Designing a nanobody against a strand and helix of RaiA

An exposed beta strand beside a helix poses a mixed chemical problem: the strand offers backbone hydrogen bonds with strict geometry, while the surrounding side chains range from greasy to charged. That was the site here, on the bacterial ribosome-associated translation inhibitor RaiA. Every structure and every verdict on binding came from prediction, and nothing was measured.

The target sequence: MQFVVQGRHLELTEALKAHCQTRIYDRAIRLVNDSAARMEVELADEFGEKQRSGDKACRIHLRAPGLSPIIVREVRPNMYEAIDLAADRLLEAIRRGLKKRESYSRESIKDLEALPPPITSGAAQKLATE

The starting nanobody: QVQLVESGGGLVQAGDSLRLSCAASGLTSSIYEMGWFRQAPGREREFVASIGRSGLIFYGTDSVKGRFAISRDNAKNTMYLQMNSLKPEDTAVYYCAASSRPLIKNGYDYWGQGTQVTVSS

Co-folded model of the target and the binder:
Amino acid sequence: MQFVVQGRHLELTEALKAHCQTRIYDRAIRLVNDSAARMEVELADEFGEKQRSGDKACRIHLRAPGLSPIIVREVRPNMYEAIDLAADRLLEAIRRGLKKRESYSRESIKDLEALPPPITSGAAQKLATE
Amino acid sequence: QVQLVESGGGLVQAGDSLRLSCAASGLTSSIYEMGWFRQAPGREREFVASIGRSGLIFYGTDSVKGRFAISRDNAKNTMYLQMNSLKPEDTAVYYCAASSRPLIKNGYDYWGQGTQVTVSS
């Protein structure tokens, strides 16, 4: 899986990078371990939009073979909280998409296909070292 | 011990492109992440981009959005920063950095000497 994080109007610290890796990438790769998959994350400080929900936004866009595109966005007073909530919504959307894809392939499959392959696939690593 | 050597800097005009290179040598198998930082006169050092062993890519400043692309050639132990549509505000010393630790440990252990990029209007 290709994974790119872009900061906008905020400093992308080592702590934020680590949080994105652990909360988004490490969890998503267990469900969608495909070298053709691409995930884009935008972390933003939206200064002109001071609402009760806050001004730190996390937007995640996932494209993967056999799934409809997934876009989630969370806005919170704390950037880490926005990441956590967006990640949770992303994973739920992935699970729904995988369940839907499993139904389409019912004709050609047995109950053996319930789990994705092991997440340590070398293909995801090779895609990221270009 | 890891050594980092930057190259590809120089004087260019606004709108031009440059490709920065960072060649790593020594115990390169211990590198978890490589990154680019820049520092303009009178400003604090700014994170530009990083690429990890697992291929995770991070871009830290909105001023480079869509114009810069980081990549790595593992066979050559070299990281690249492709800089397109350069602007005078991109003028800085660009530093290559590498970490021998996972991201959650914070900080880069190794630094290059820097390469000057000057963009004239």
């Amino acid at each position: 899986m290709q994974f790119v994080v872009q900061g906008r109007h905020l400093e992308l610290t080592e702590a934020l990078k680590a949080h994105c890796q652990t909360r988004i990438y490490d969890r998503a790769i267990r469900l969608v371990n495909d070298s053709a998959a691409r995930m884009e994350v935008e972390l933003a400080d939206e200064f002109g939009e001071k609402q009760r929900s806050g001004d730190k936004a996390c937007r995640i866009h996932l494209r993967a073979p056999g799934l409809s595109p997934i876009i989630v966005r969370e806005v919170r007073p704390n950037m880490y909280e926005a990441i956590d909530l967006a990640a949770d919504r992303l994973l739920e959307a992935i699970r729904r998409g995988l369940k839907k894809r499993e139904s389409y392939s019912r004709e050609s499959i047995k109950d053996l296909e319930a789990l994705p392959p092991p997440i340590t696939s070398g293909a995801a690593q090779k895609l990221a070292t270009e | 011990q890891v050594q980092l050597v930057e190259s590809g800097g120089g004087l260019v005009q606004a709108g031009d492109s440059l490709r920065l290179s960072c060649a790593a040598s020594g115990l390169t198998s211990s590198i978890y992440e490589m990154g680019w930082f820049r520092q303009a006169p009178g400003r604090e050092r700014e994170f530009v981009a990083s690429i990890g062993r697992s291929g995770l890519i991070f871009y830290g400043t909105d001023s480079v959005k869509g114009r810069f692309a980081i990549s790595r050639d593992n066979a050559k132990n070299t990281m690249y920063l492709q800089m397109n549509s350069l602007k005078p505000e991109d003028t800085a010393v660009y530093y290559c950095a590498a970490s021998s630790r996972p991201l959650i440990k914070n900080g880069y252990d190794y630094w290059g000497q820097g390469t000057q990029v000057t963009v004239s209007s």

Positions are numbered sequentially along each chain, without an antibody scheme. In the starting model, the binder's CDR2 paired with the target strand from Phe3 to Gly7, while CDR3 lay against the target helix around Lys17, Ala18 and Gln21.

Round 1 changed the binder's Leu56 to Asp and Tyr59 to Val, both in CDR2, which greatly reduced predicted binding. Leu56 had rested against target Phe3, Gln21 and Tyr25, while Tyr59 had covered target Val4 and Gln6 and made backbone hydrogen bonds with Val5 and Gly7. The variant could not be placed reliably. A carboxylate beside aromatic rings and a smaller side chain over the strand were both plausible costs.

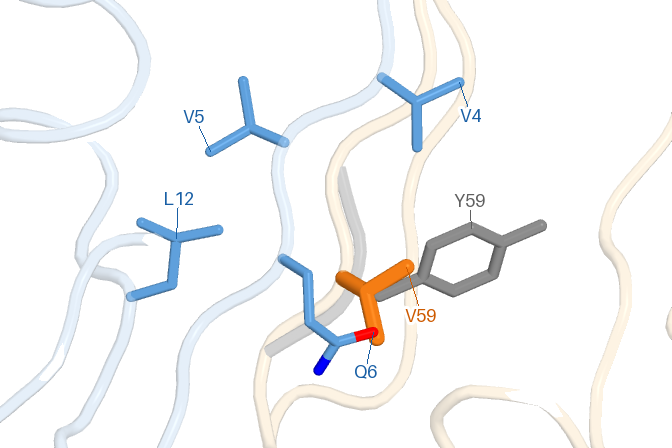
Binder Tyr59 to Val near target Val4, Val5, Gln6 and Leu12, with the old side chain gray, the new one orange and target residues blue. Only one of the repeated predictions is pictured each time, with dashes for its possible hydrogen bonds; the text counts only contacts that most of the models share.

In round 2, following Phe58 to Gln and Tyr59 to Ile, predicted affinity fell far below the start. The binder's Phe58 had sat between strand and helix, touching target Val5, Leu12 and Lys17. No dependable complex emerged. Polar glutamine probably suited that greasy spot poorly, though its effect could not be separated from its neighbor's.

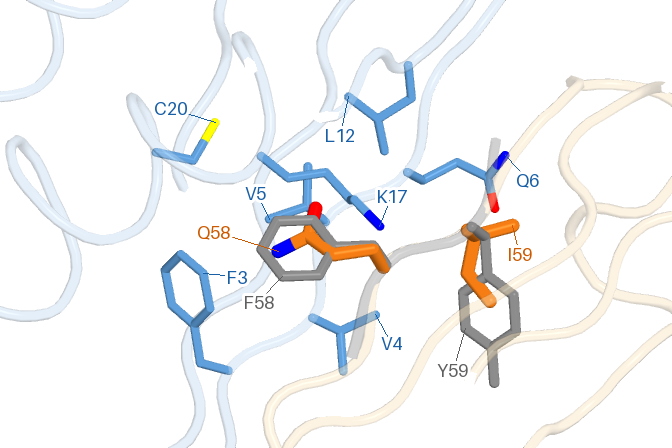
Phe58 to Gln and Tyr59 to Ile, with target Val4, Val5, Leu12 and Lys17.

Round 3, Ile51 to Phe with Ile57 to Phe in CDR2, seemed to hurt modelled binding. Position 51 had no lasting target contact either way. Phe57 kept the backbone bonds to target Phe3 and Val5 and the contact with Val4, and also reached Gln2, but the binder shifted. The added bulk may have disturbed how the loop sat.

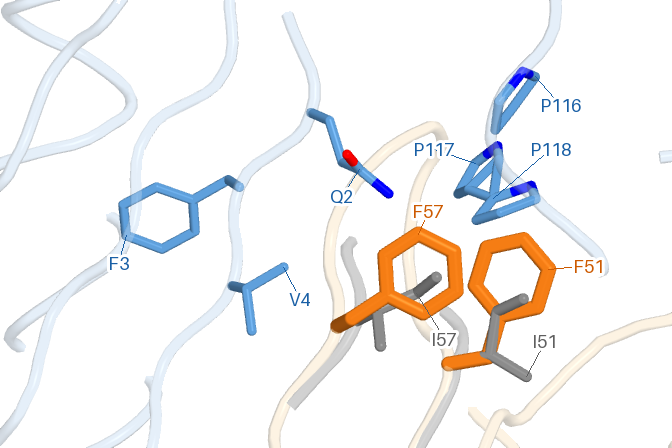
Ile57 to Phe and Ile51 to Phe, with target Gln2, Phe3 and Val4.

In round 4, Tyr59 to Gln and Asn106 to Asp appeared to leave the modelled nanobody worse at binding. Gln59 preserved the backbone pairing and hydrogen-bonded to target Gln6, but gave up Val4. Position 106, in CDR3, made no steady contact before or after. The new polar bond may have been a poor trade for the ring's coverage, although the added charge could also have mattered.

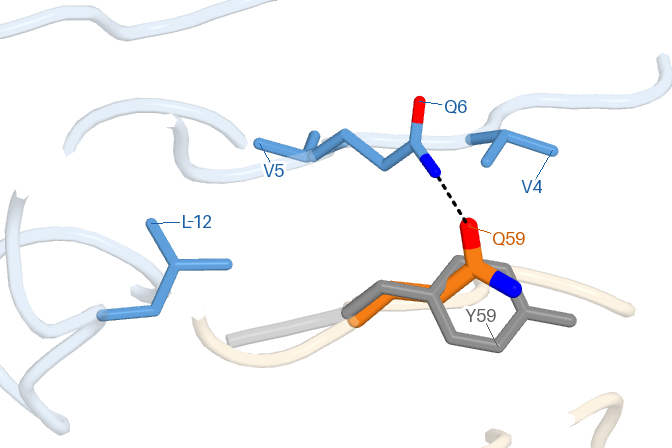
Tyr59 to Gln, with target Val4, Val5, Gln6 and Leu12.

Round 5 brought Ile57 to Leu and Pro102 to Arg, which by the model's account likely enhanced binding. Leu57 held the same strand contacts as isoleucine. In CDR3, where proline had made no steady contact, Arg102 formed a salt bridge with target Asp26. Binder Phe58 also gained contact with target Gln21, and binder Leu103 with target Thr22. The charge pair was the most visible explanation, but neither substitution was tested alone. Both were kept, and this design replaced the start as the running best.

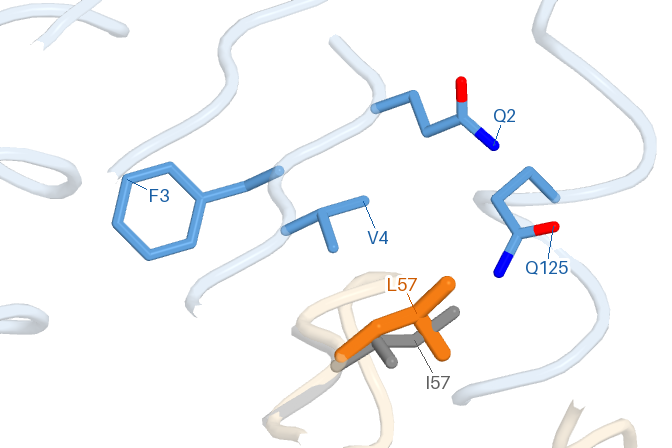
Ile57 to Leu, with target Gln2, Phe3 and Val4.

Round 6 changed Ser54 to Leu and Leu56 to Tyr in CDR2, and this reduced predicted binding. Ser54 had grazed target Tyr25, and Leu54 merely grazed Met1 as well. Tyr56 met the same target residues as leucine, namely Phe3, Gln21 and Tyr25. The contacts did not explain the loss.

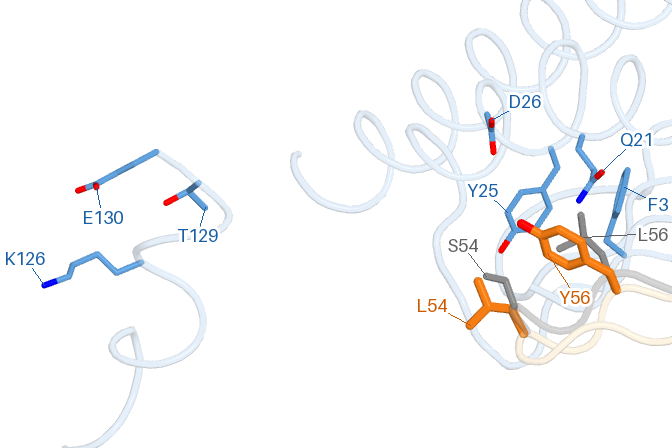
Leu56 to Tyr and Ser54 to Leu, with target Phe3, Gln21, Tyr25 and Asp26.

After Arg102 to Lys and Ile104 to Ala in round 7, computed affinity decreased against the running best. Lys102 kept the positive charge but missed target Asp26, and Ala104 lost isoleucine's contact with target Glu14. The extra contacts gained by binder Phe58 and Leu103 disappeared too. Arginine's longer reach and forked hydrogen-bonding group may have been needed, or alanine may have left CDR3 poorly supported.

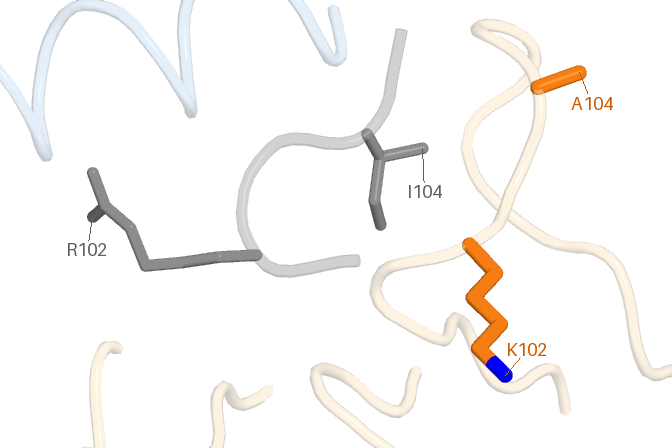
Ile104 to Ala and Arg102 to Lys, with no target residue close enough to be drawn.

Round 8 combined Ile51 to Thr, Leu56 to Ser and Leu103 to Phe, and seemed to hurt predicted binding. Position 51 still had no steady partner. Ser56 traded leucine's nonpolar contacts for a hydrogen bond to target Gln21, and Phe103 lost leucine's hold on target Ala18, Gln21 and Thr22. The binder moved, with its Arg53 replacing Arg102 as the partner of target Asp26. The new polar contacts apparently did not repay the lost fit along the helix.

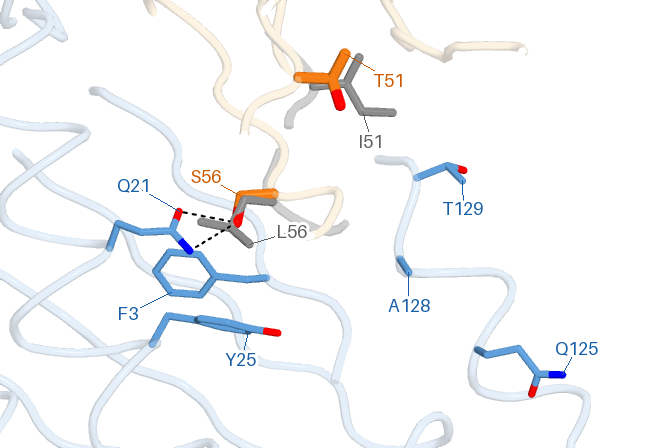
Leu56 to Ser and Ile51 to Thr, with target Phe3, Gln21 and Tyr25.

In round 9, Ser50 to Thr and Leu57 to Val appeared to leave the nanobody far worse at binding in the model. Ser50, in CDR2, had hydrogen-bonded to target Lys17, and Leu57 had paired with the strand. No trustworthy arrangement was found for the variant. Both replacements branch next to the backbone, but so did the original Ile57, so crowding at 50 or valine's shorter reach seemed likelier than branching at 57.

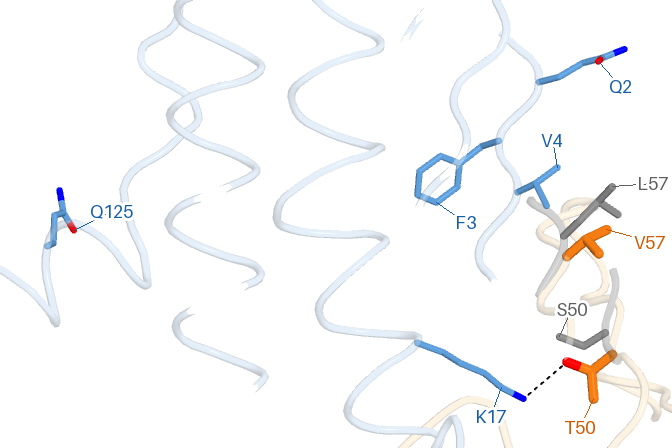
Leu57 to Val and Ser50 to Thr, with target Phe3, Val4 and Lys17.

Round 10 introduced Gly52 to Trp, Gly55 to Thr and Phe58 to Leu, which the model indicated likely diminished binding severely. In CDR2, Gly52 had lacked a steady contact and Gly55 had only brushed target Phe3, whereas Phe58 had touched target Val5, Leu12, Lys17 and Gln21. The variant had no convincing placement. Tryptophan may not have fitted within the loop, and leucine may have underfilled the ring's space.

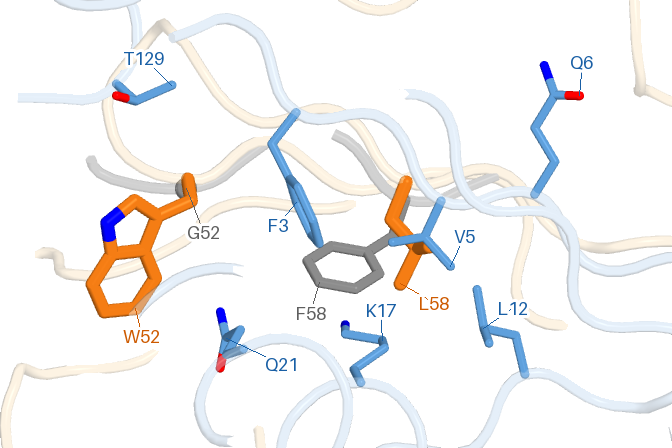
Phe58 to Leu and Gly52 to Trp, with target Val5, Leu12, Lys17 and Gln21.

Round 11 changed Leu56 to Ile and Ile104 to Val, which boosted predicted binding. Ile56 still lay against target Phe3, Gln21 and Tyr25, while Val104 touched target Glu14 more lightly than isoleucine had. A subtle improvement in shape was possible, but the contacts offered no clear reason. Both substitutions entered the running best.

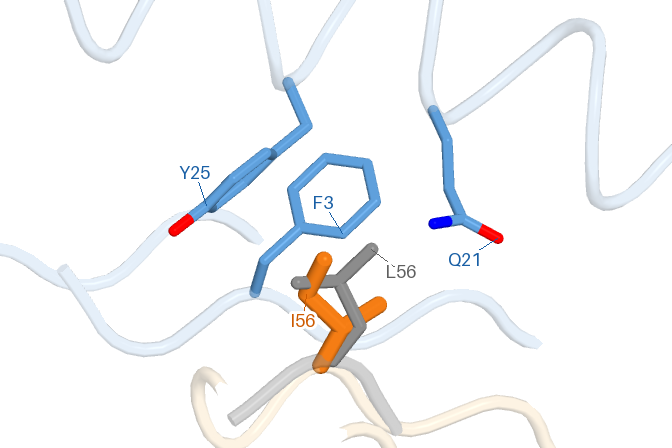
Leu56 to Ile, with target Phe3, Gln21 and Tyr25.

Following Lys105 to Gly and Tyr108 to Trp, both in CDR3, expected affinity dropped sharply in round 12. Lys105 had leaned on target Ala18, and Tyr108 had contacted target Glu14 and hydrogen-bonded to Lys17. Their replacements only skimmed the helix. The binder shifted, its Arg102 lost the salt bridge, and its Leu103 left target Ala18 and Gln21. A bulkier ring, a looser backbone or both may have unseated CDR3.

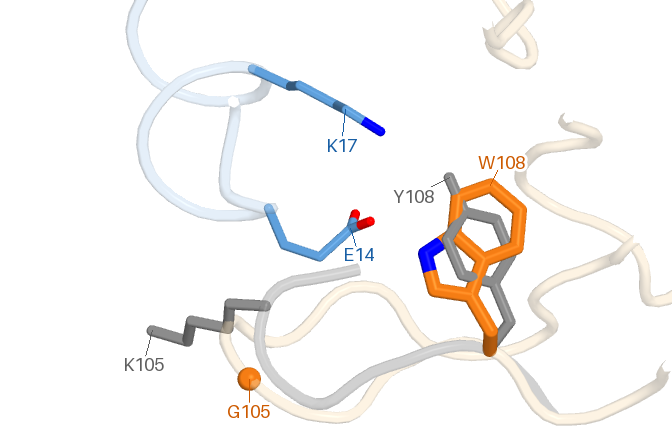
Tyr108 to Trp and Lys105 to Gly, with target Glu14 and Lys17.

Round 13, with Leu57 to Phe, Tyr59 to Trp and Arg102 to Met, seemed to hurt computed binding badly. Leu57 and Tyr59 had held the target strand, while Arg102 had bonded to target Gln21 and Asp26. No reliable complex was obtained. Neutral methionine could not form a salt bridge, and larger rings may have strained the strand pairing, so both anchors were plausibly weakened together.

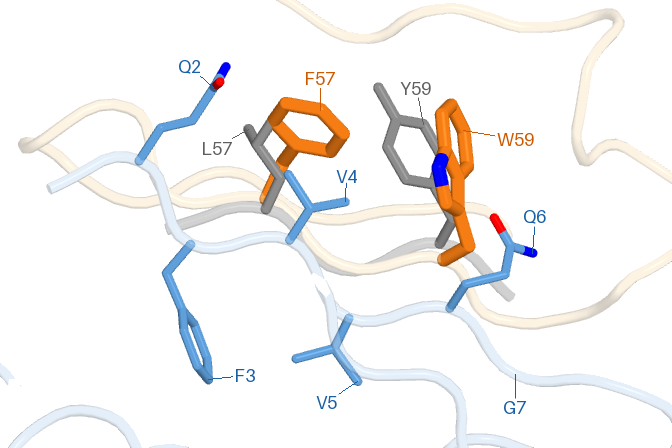
Leu57 to Phe and Tyr59 to Trp, with the target strand from Gln2 to Gly7.

In round 14, Phe58 to Tyr, Tyr59 to Ile and Val104 to Asn appeared to leave the modelled binder worse at binding. Tyr58 added a hydrogen bond to the backbone of target Lys17 but lost Gln21. Ile59 kept the strand pairing but touched target Gln6 instead of Val4, and Asn104, like valine, only grazed target Glu14. The binder shifted, perhaps to accommodate the new hydroxyl or the missing ring at 59.

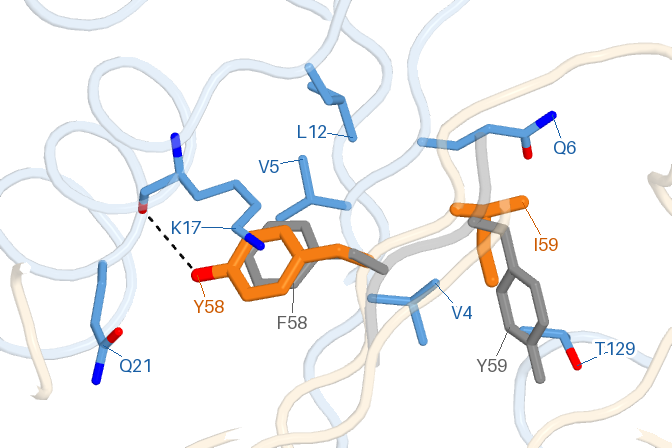
Tyr59 to Ile and Phe58 to Tyr, with target Val4, Gln6, Leu12, Lys17 and Gln21.

Round 15 changed Glu33 to Ser, Gly55 to His and Lys105 to Gly, which according to the model likely enhanced binding. Where glycine had brushed target Phe3, His55 made a backbone hydrogen bond with it, and also lay against and hydrogen-bonded to target Tyr25. Ser33, in CDR1, gave up the salt bridge to target Lys17, which also lost its bonds to binder Ser50 and Tyr108. Gly105 left target Ala18 and only skimmed Glu14. The longer strand pairing and ring contact plausibly outweighed these losses, though no substitution was isolated. Glycine's acceptance at 105 also cast suspicion on Trp108 in round 12. All three substitutions were kept.

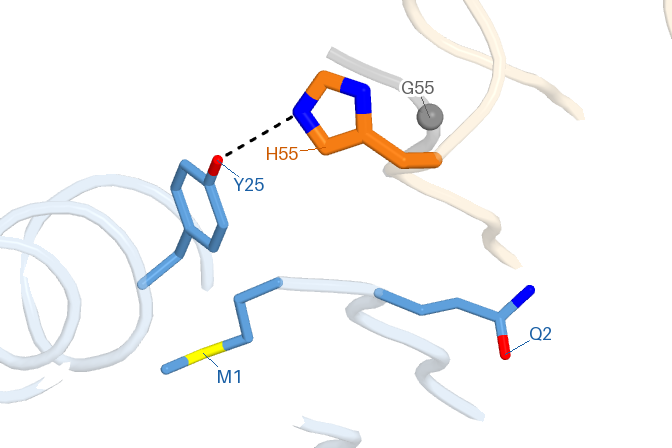
Gly55 to His, with target Met1, Gln2 and Tyr25.

That design was the overall best, predicted to bind far better than the start. It carried Ser33, His55, Ile56, Leu57, Arg102, Val104 and Gly105.

Its sequence: QVQLVESGGGLVQAGDSLRLSCAASGLTSSIYSMGWFRQAPGREREFVASIGRSHILFYGTDSVKGRFAISRDNAKNTMYLQMNSLKPEDTAVYYCAASSRRLVGNGYDYWGQGTQVTVSS

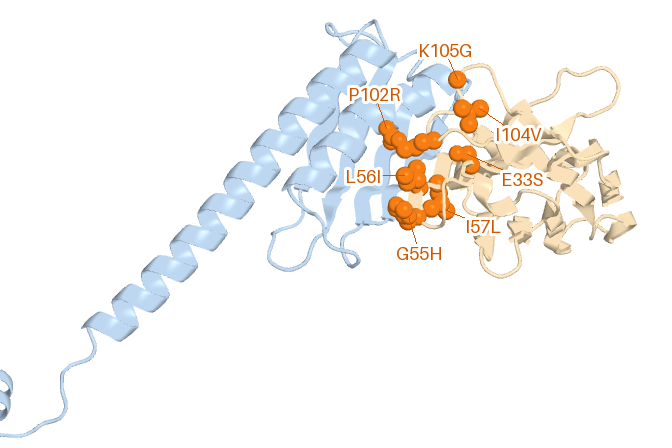
The whole final complex, with the target pale blue, the binder pale orange and side chains that differ from the start as orange spheres.

The predictions favored a binder whose CDR2 extended the target's sheet, with the backbone at 55, 57 and 59 bonded to target Phe3, Val5 and Gly7. The preferred side chains were histidine at 55 against target Tyr25, a branched aliphatic at 56 beside target Gln21 and Tyr25, leucine or isoleucine at 57 and tyrosine at 59 over target Val4, and phenylalanine at 58 between strand and helix. Framework Phe47 added cover for target Leu12 and Lys17. In CDR3, they favored arginine at 102 for target Asp26, leucine at 103 along the helix, and a modest aliphatic such as valine at 104.

The predictions disfavored designs with small polar or charged residues at 56, aromatic rings at 56, 57 or 103, tryptophan at 52 or 108, or any tested replacement of Phe58 or Tyr59, although these always came with other substitutions. Polar bonds to target Lys17 were dispensable in the best model, and designs that gained a hydrogen bond at 56, 58 or 59 while losing close contact there were predicted to bind worse.